Biochemist: The target is F(420)H(2) dehydrogenase subunit C from Methanomassiliicoccales, or possibly one domain of it.

Target sequence: MKVIIYDKPDRSVEEVAGAIRSKFPNAEIATAPNRMVMKVKREEFLDVCTFMKDEMSFEHNSCVTPVDYMDHFTVVYHISSWANHIWAEVQVDLPRDDPTVDSVTPLWGGANWHEREAFDLMGVVFKGHPDLRRIMLPEEFKFHPLRKDFQVGRRV

Starting minibinder, 70 residues: NHFYFFLLFTFFEHYVSYSLKTGKELDPEEEIEKFRFVLRNSKEPPSEEEVEFFLEIFRKLKEIFKELKQ

The two are predicted to dock like this:
Amino acid sequence: MKVIIYDKPDRSVEEVAGAIRSKFPNAEIATAPNRMVMKVKREEFLDVCTFMKDEMSFEHNSCVTPVDYMDHFTVVYHISSWANHIWAEVQVDLPRDDPTVDSVTPLWGGANWHEREAFDLMGVVFKGHPDLRRIMLPEEFKFHPLRKDFQVGRRV
Amino acid sequence: NHFYFFLLFTFFEHYVSYSLKTGKELDPEEEIEKFRFVLRNSKEPPSEEEVEFFLEIFRKLKEIFKELKQ
Repeated sequence: MKVIIYDKPDRSVEEVAGAIRSKFPNAEIATAPNRMVMKVKREEFLDVCTFMKDEMSFEHNSCVTPVDYMDHFTVVYHISSWANHIWAEVQVDLPRDDPTVDSVTPLWGGANWHEREAFDLMGVVFKGHPDLRRIMLPEEFKFHPLRKDFQVGRRV
Repeated sequence: NHFYFFLLFTFFEHYVSYSLKTGKELDPEEEIEKFRFVLRNSKEPPSEEEVEFFLEIFRKLKEIFKELKQ
């Protein structure tokens, strides 16, 4: 059986990055062969992701990972376009005292589980998630173990 | 259980992202202790043998990352 989209991507990474920059001039984009690394302000994040899915064929989300840098959180999203042969990493900085960002579950249903994990382990709140609650740890657990101010020996 | 593999890769991705962005390394023993804590205190905790299996994988992945980074 032949794959319909064979060795020719529909758009280059440069064409995709250009389209995103044109519509979202504040997005920071670095390109490499078949890859993009982006930094997007949280206020534009869902709009950028919506454009990427609806107009640039980014149909897949494989990762939502929170990182604690002590003075802020960053949420790292991995999304991909098979039609364009592009893997994108999208980073969103959140203030540590208000770690909220719009849910991408309207775009990628698979993000449901990923967002619950990030909420459970780091305490990032995904606005618009249909059922945001702990998935690994018990509901009554009061801590987020990926945070740098969490220490195991202090609360066994 | 495939949730434990996803958990493993979440902790590993956290470690990698922090190291690459800051140039600093997270304390590997502290990260291992946090991973063990989450496994043992999860809603459906794995056996102690499974815990040690996932910890060993995590340690090997961190060693590979350190070698590739340098």

How does the binder sit?

Structural biologist: All the complexes here are models, and the binding outcomes are predictions drawn from them, not measurements. The binder's first helix runs from target W113 and M136, past E117 and L146, to V67 and Y69. Its second helix and the following loop lie along the target loop spanning R134 to V152. This design is our initial template, the best so far, against which replacements are compared.

Biochemist: What happens with F11L, E30L, V38Y and K43P?

Structural biologist: Binder F11 rests on target L146, E30 grazes F150, V38 meets L121 and P145, and K43 hydrogen-bonds to the R134 and M136 backbone. The set is predicted to diminish binding sharply. No reliable pose emerges. Proline lacks a backbone NH and tyrosine may crowd the valine's site, but neither can be singled out.

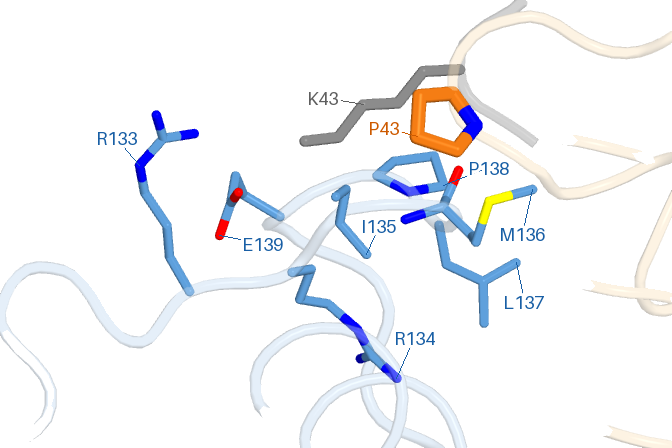
Binder K43P, overlaid on the template's pose near target R133 to E139, with the old side chain gray, the new one orange and target residues blue. Throughout, dashed lines are the polar contacts of just the one model drawn; the text counts only contacts that most of the models share.

Biochemist: And K43S alone?

Structural biologist: Besides those bonds, the lysine forms a salt bridge with target E139 and lies close to positive R116 and R133. Predicted binding is essentially unchanged, so the template stays. Serine keeps only the main-chain bond with M136, suggesting that lysine's attractions and repulsions roughly cancel.

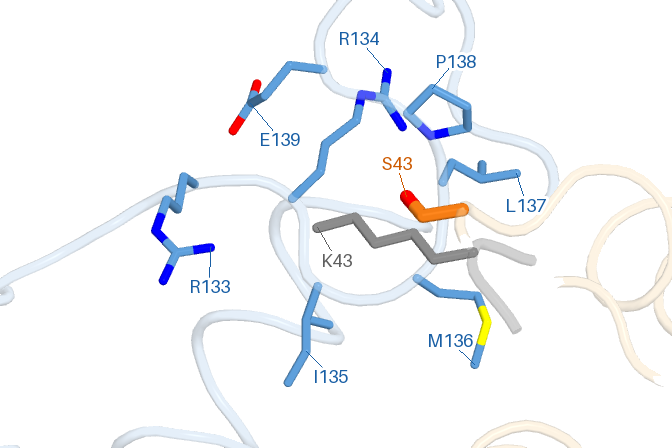
Binder K43S beside target R134, M136 and E139.

Biochemist: How about L26Y, E30M, F37R and N41V?

Structural biologist: Binder F37 nestles among target F141, P145, F150 and V152, while the others only brush the target. This design is computed to be strongly unfavorable, and its placement is uncertain. Putting a charge into that hydrophobic patch is a plausible cause.

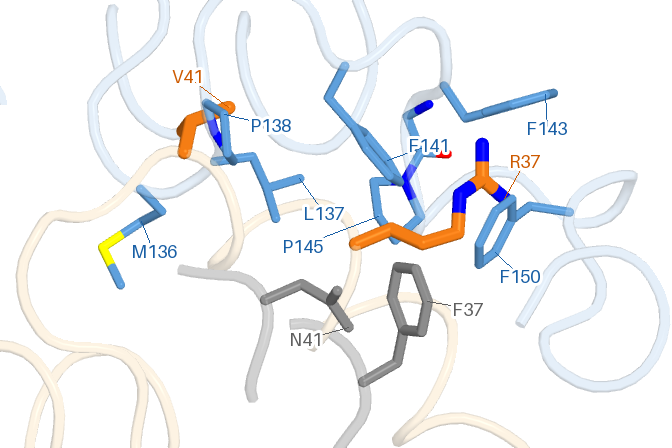
Binder F37R and N41V, overlaid on the template's pose near target L137, F141, P145 and F150.

Biochemist: What does E13R do?

Structural biologist: The binder's glutamate touches target T65 and hydrogen-bonds to H78, close to the acidic E89. Reversing its charge is predicted to boost binding, and this becomes the template. R13 hydrogen-bonds to T65 and forms a salt bridge with E117, probably exchanging a repulsion for an attraction.

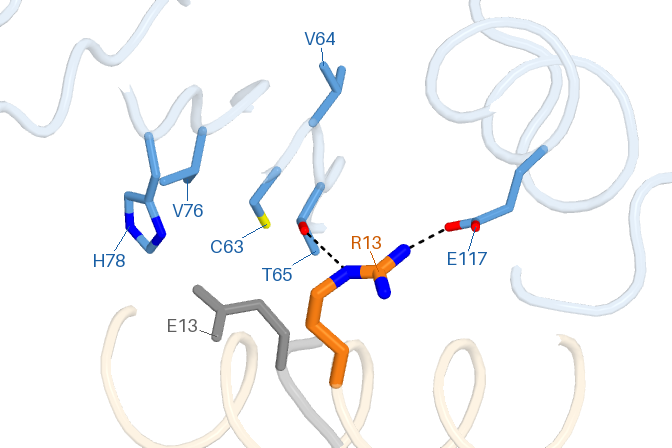
Binder E13R among target T65, H78 and E117.

Biochemist: What about K43Y?

Structural biologist: The lysine still lies along target M136 to P138 and pairs with E139. Tyrosine makes no appreciable difference to computed binding and is not kept. It covers I135 through P138 and bonds to the L137 backbone, perhaps making up for the lost polar contacts.

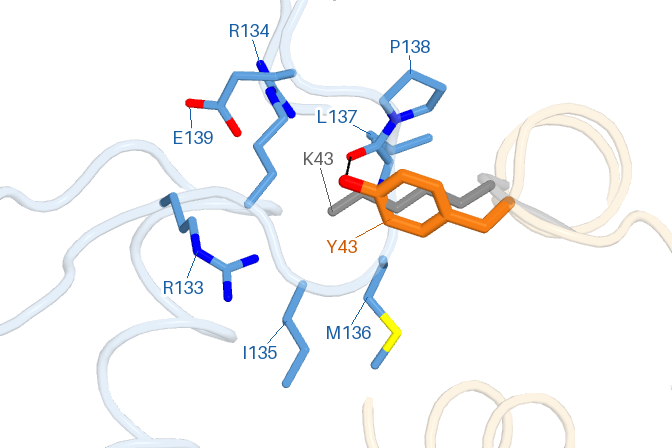
Binder K43Y along target I135 to E139.

Biochemist: Suppose we combine F3V, H14W, N41Y and K43Q.

Structural biologist: Binder F3 touches target W113 and M136, H14 meets L146, N41 skims L137 and P138, and K43 follows that same loop. Together they are predicted to diminish binding. W14 reaches widely, including P66, L121 and M122, and Q43 bonds to the target backbone, but V3 hardly reaches M136. Losses there and at binder F6, K34 and V38 may outweigh the gains.

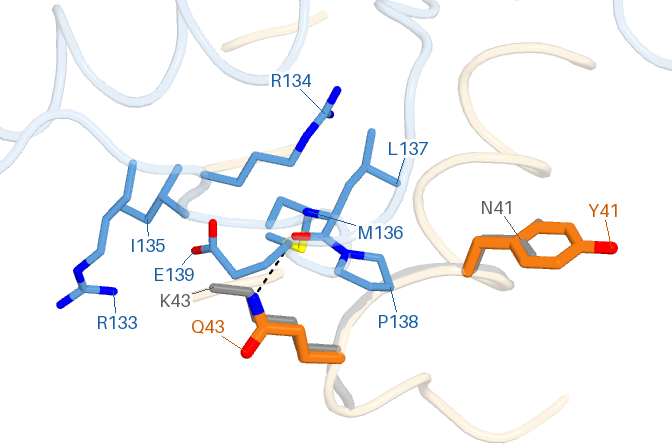
Binder K43Q and N41Y near target M136, L137 and P138.

Biochemist: And F11H by itself?

Structural biologist: Binder F11 leans against target L146. The replacement is computed to be highly unfavorable. Histidine still reaches L146, but a more polar ring probably suits this greasy spot poorly, and binder R13 loses its salt bridge with E117.

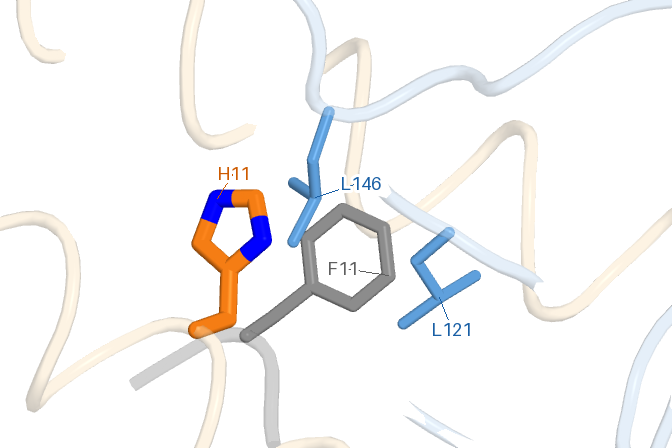
Binder F11H beside target L121 and L146.

Biochemist: What comes of F6M, L26Q, E33H and V38M?

Structural biologist: Binder F6 contacts target W113, E117 and M136, and V38 contacts L137 and P145; L26 and E33 are peripheral. The prediction is for greatly diminished binding. The model cannot place this binder with confidence, so contacts offer no explanation.

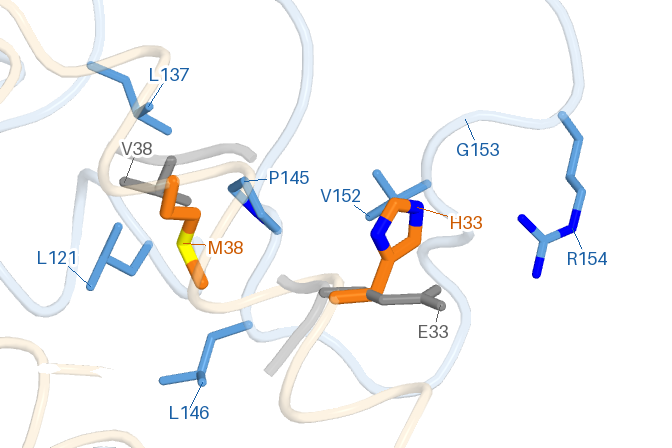
Binder V38M and E33H near target L137, P145 and V152.

Biochemist: How does S17I fare?

Structural biologist: The binder's small serine scarcely reaches target T65 and V67. Isoleucine is computed to be favorable and joins the template. It settles against T65 and V76, likely filling spare room over the target's strands, and binder H14 gains a hydrogen bond to E117.

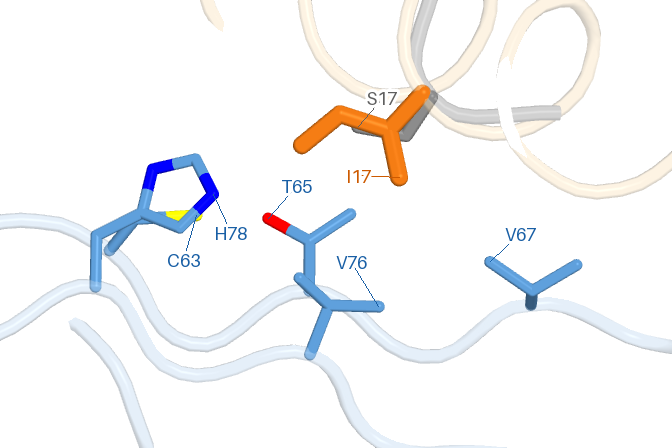
Binder S17I over target T65, V67 and V76.

Biochemist: And H14Y?

Structural biologist: Alongside that bond, binder H14 touches target T65, M122 and L146. Predicted binding stays about level, and the template keeps histidine. Tyrosine adds P66 but gives up the E117 bond, which may be an even trade.

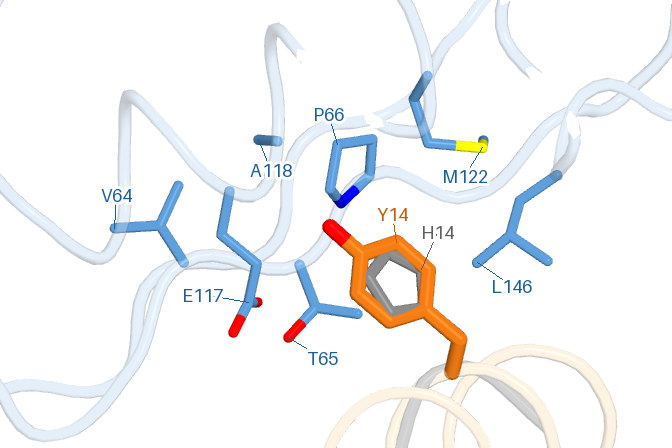
Binder H14Y among target T65, P66, E117, M122 and L146.

Biochemist: Take L7Y, T10N, E30Q and K43F.

Structural biologist: Binder L7 and T10 touch target M136, T10 hydrogen-bonds to E117, E30 grazes Q151, and K43 bonds to the loop backbone. This combination is predicted to diminish binding substantially. Q30 gains bonds to Q151 and V152, and Y7 still meets M136, but N10 and F43 lose their predecessors' hydrogen bonds. Those losses may contribute, though none is isolated.

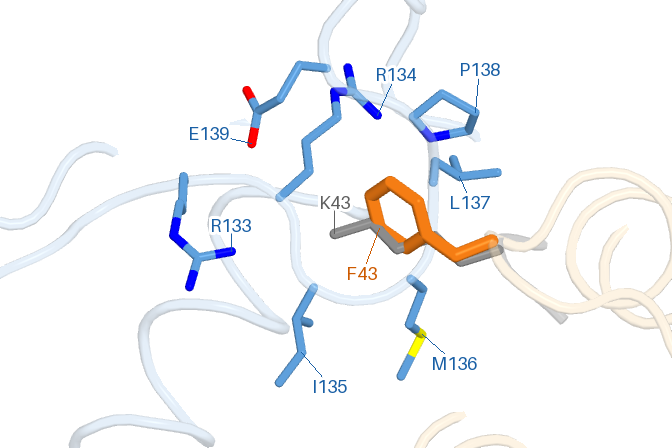
Binder K43F beside target M136, L137 and P138.

Biochemist: What about F11N, R13W, I17A and K34M?

Structural biologist: Binder F11 meets target L146, R13 pairs with E117, I17 covers T65 and V76, and K34 bonds to the backbone of P145, R147 and F150. Replacing them all is computed to be very unfavorable. No dependable pose results, perhaps because nonpolar and polar anchors go at once.

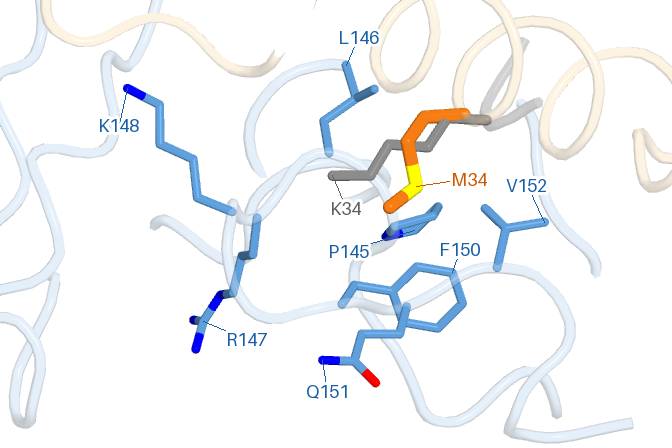
Binder K34M near target P145, R147 and F150.

Biochemist: And H14G, K21W, E30D and K34I?

Structural biologist: Binder H14 sits by target M122 and L146, K21 forms a salt bridge with E89, E30 brushes Q151, and K34 grips the loop backbone. Binding is predicted to diminish steeply. G14 leaves its site nearly empty, W21 turns to Y69 and Q91, D30 has no lasting contact, and I34 keeps only nonpolar contacts. Any of these could matter, and glycine may also weaken the helix.

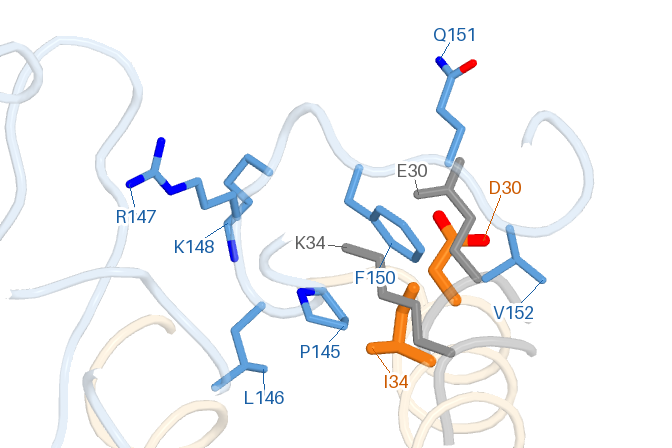
Binder K34I and E30D near target P145, F150, Q151 and V152.

Biochemist: What if H14F comes with K21V?

Structural biologist: Binder H14 bonds to target E117, while K21 lies over V67 and V76 and pairs with E89. The pair is predicted to boost binding, giving a new template. F14 fits against T65, P66, M122 and L146, V21 rests on V76, and binder I17 now reaches C63. A more continuous hydrophobic face may be the reason, but the credit cannot be divided.

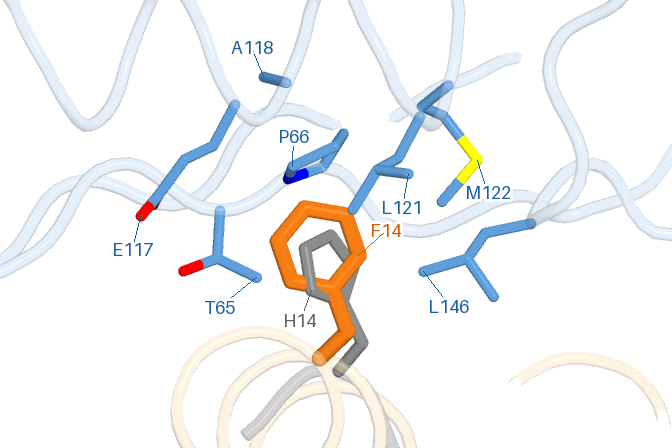
Binder H14F among target T65, P66, M122 and L146.

Biochemist: How do F6W, T10Y, N41I and S42L turn out?

Structural biologist: Binder T10 hydrogen-bonds to target E117; F6, N41 and S42 only skim the stretch from M136 to P138. The design is computed to be markedly unfavorable. Yet W6 bonds to E117, Y10 reaches L121 and L146, and I41 meets F141. The contacts do not really explain this, although binder F14 losing P66 could reflect crowding.

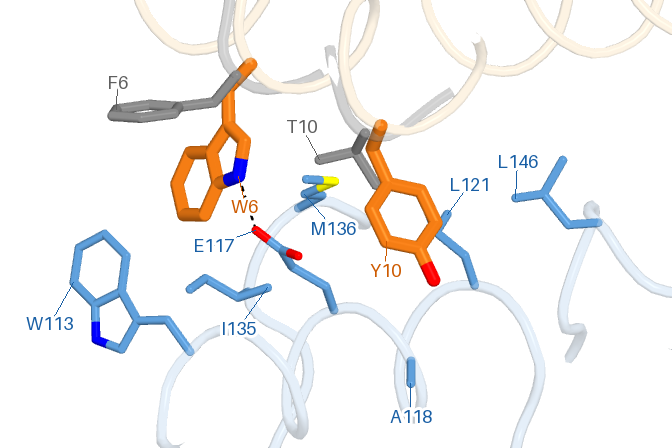
Binder T10Y and F6W near target W113, E117, L121 and M136.

Biochemist: What of R13K, K34A, F37W and K43R?

Structural biologist: Binder R13 bonds to target V64, T65 and E117, K34 to the R147 backbone, F37 fills the patch by F141, and K43 follows I135 to P138. These are predicted to diminish binding severely. K13 retains only the salt bridge, A34 hardly touches the target, W37 trades V152 for L137, and R43 loses the M136 bond. Even similar side chains apparently can miss specific interactions.

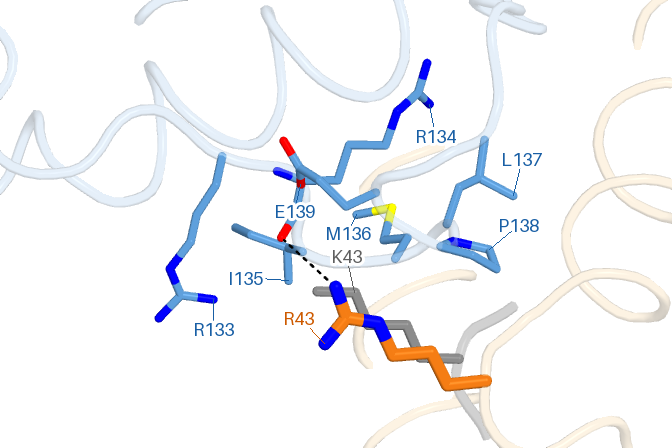
Binder K43R near target R133, R134 and M136.

Biochemist: And F14Q, I17L, L26A and K34Y?

Structural biologist: Binder F14 and I17 flank target T65, L26 grazes K148, and K34 holds the R147 backbone. The computed effect is strongly unfavorable. With no trustworthy pose, I can only suspect the loss of the ring at 14 or the lysine at 34.

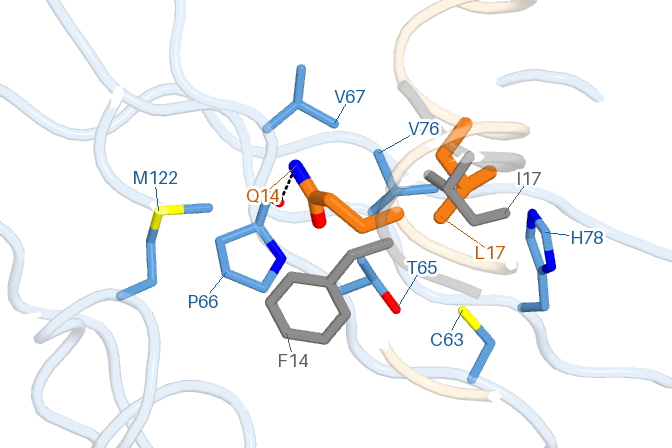
Binder F14Q and I17L near target C63, T65, V76 and M122.

Biochemist: What does I17W do?

Structural biologist: Binder I17 touches target C63, T65 and V76. Tryptophan is predicted to diminish binding. It contacts T65 and H78, and both it and binder V21 lose V76. The site seems to want more bulk than serine offers, but less than this.

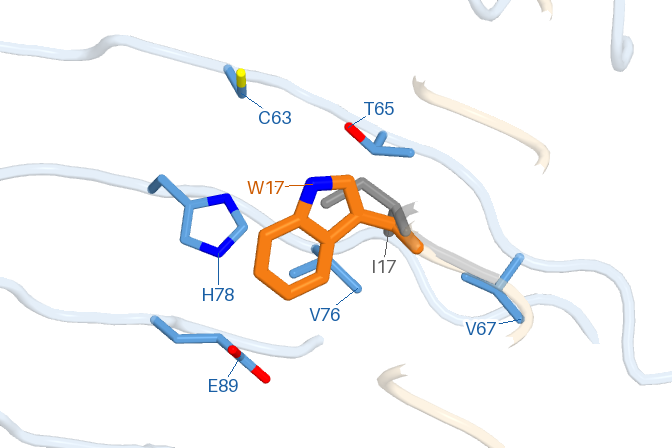
Binder I17W over target C63, T65, V76 and H78.

Biochemist: How about F6Y, E44R, K62M and I64E?

Structural biologist: Binder F6 only brushes target M136, and the rest make no stable target contact. The set is computed to be favorable and becomes the template. Y6 lies against W113, E117, I135 and M136 and hydrogen-bonds to E117, while binder T10 loses its own bond there. Tyrosine is the likeliest contributor, but the others, still out of contact, could act through folding or charge.

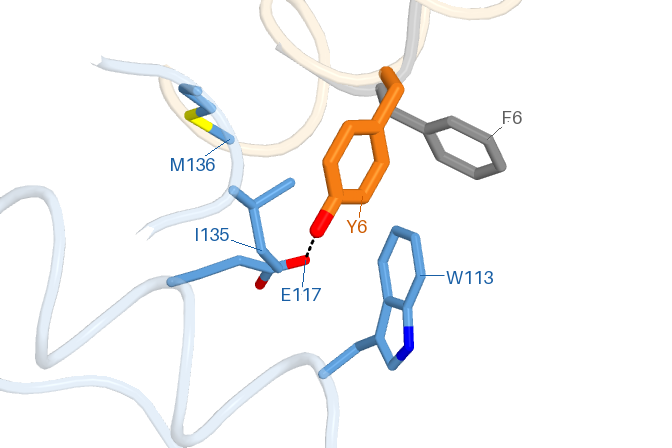
Binder F6Y among target W113, E117, I135 and M136.

Biochemist: Which design is best overall?

Structural biologist: That last one, carrying F6Y, E13R, H14F, S17I, K21V, E44R, K62M and I64E. Its modeled interface is confident, and it is predicted to bind far better than the start.

Final sequence: NHFYFYLLFTFFRFYVIYSLVTGKELDPEEEIEKFRFVLRNSKRPPSEEEVEFFLEIFRKLMEEFKELKQ

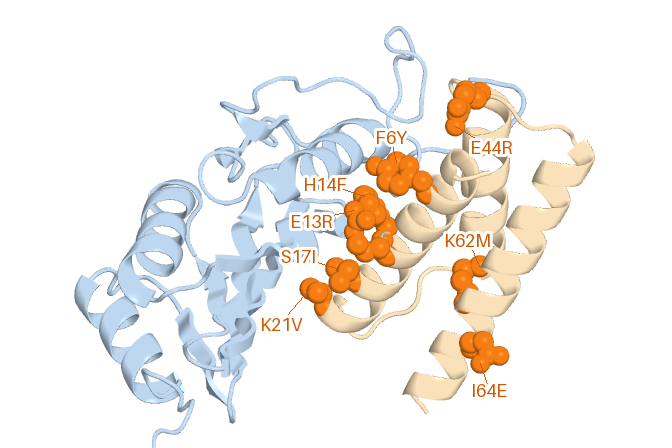
The whole final complex, with the target pale blue, the binder pale orange and side chains differing from the start as orange spheres.

Biochemist: So what does this target want from a binder?

Structural biologist: The predictions favor a hydrophobic face on the first helix, with phenylalanines at binder 11 and 14 around target L121 and L146, and compact branched residues at 17 and 21 over V76. They favor polar partners for target E117, with arginine at 13 and probably tyrosine at 6. On the second helix, the best designs retain K34 for the target's loop backbone, and F37 and V38 around P145, though these are only replaced in combinations. Position 43 tolerates lysine, serine or tyrosine.

The predictions argue against an acid at 13, histidine at 11 and tryptophan at 17. They also caution against replacing several interface anchors at once, or assuming that more contact means stronger binding.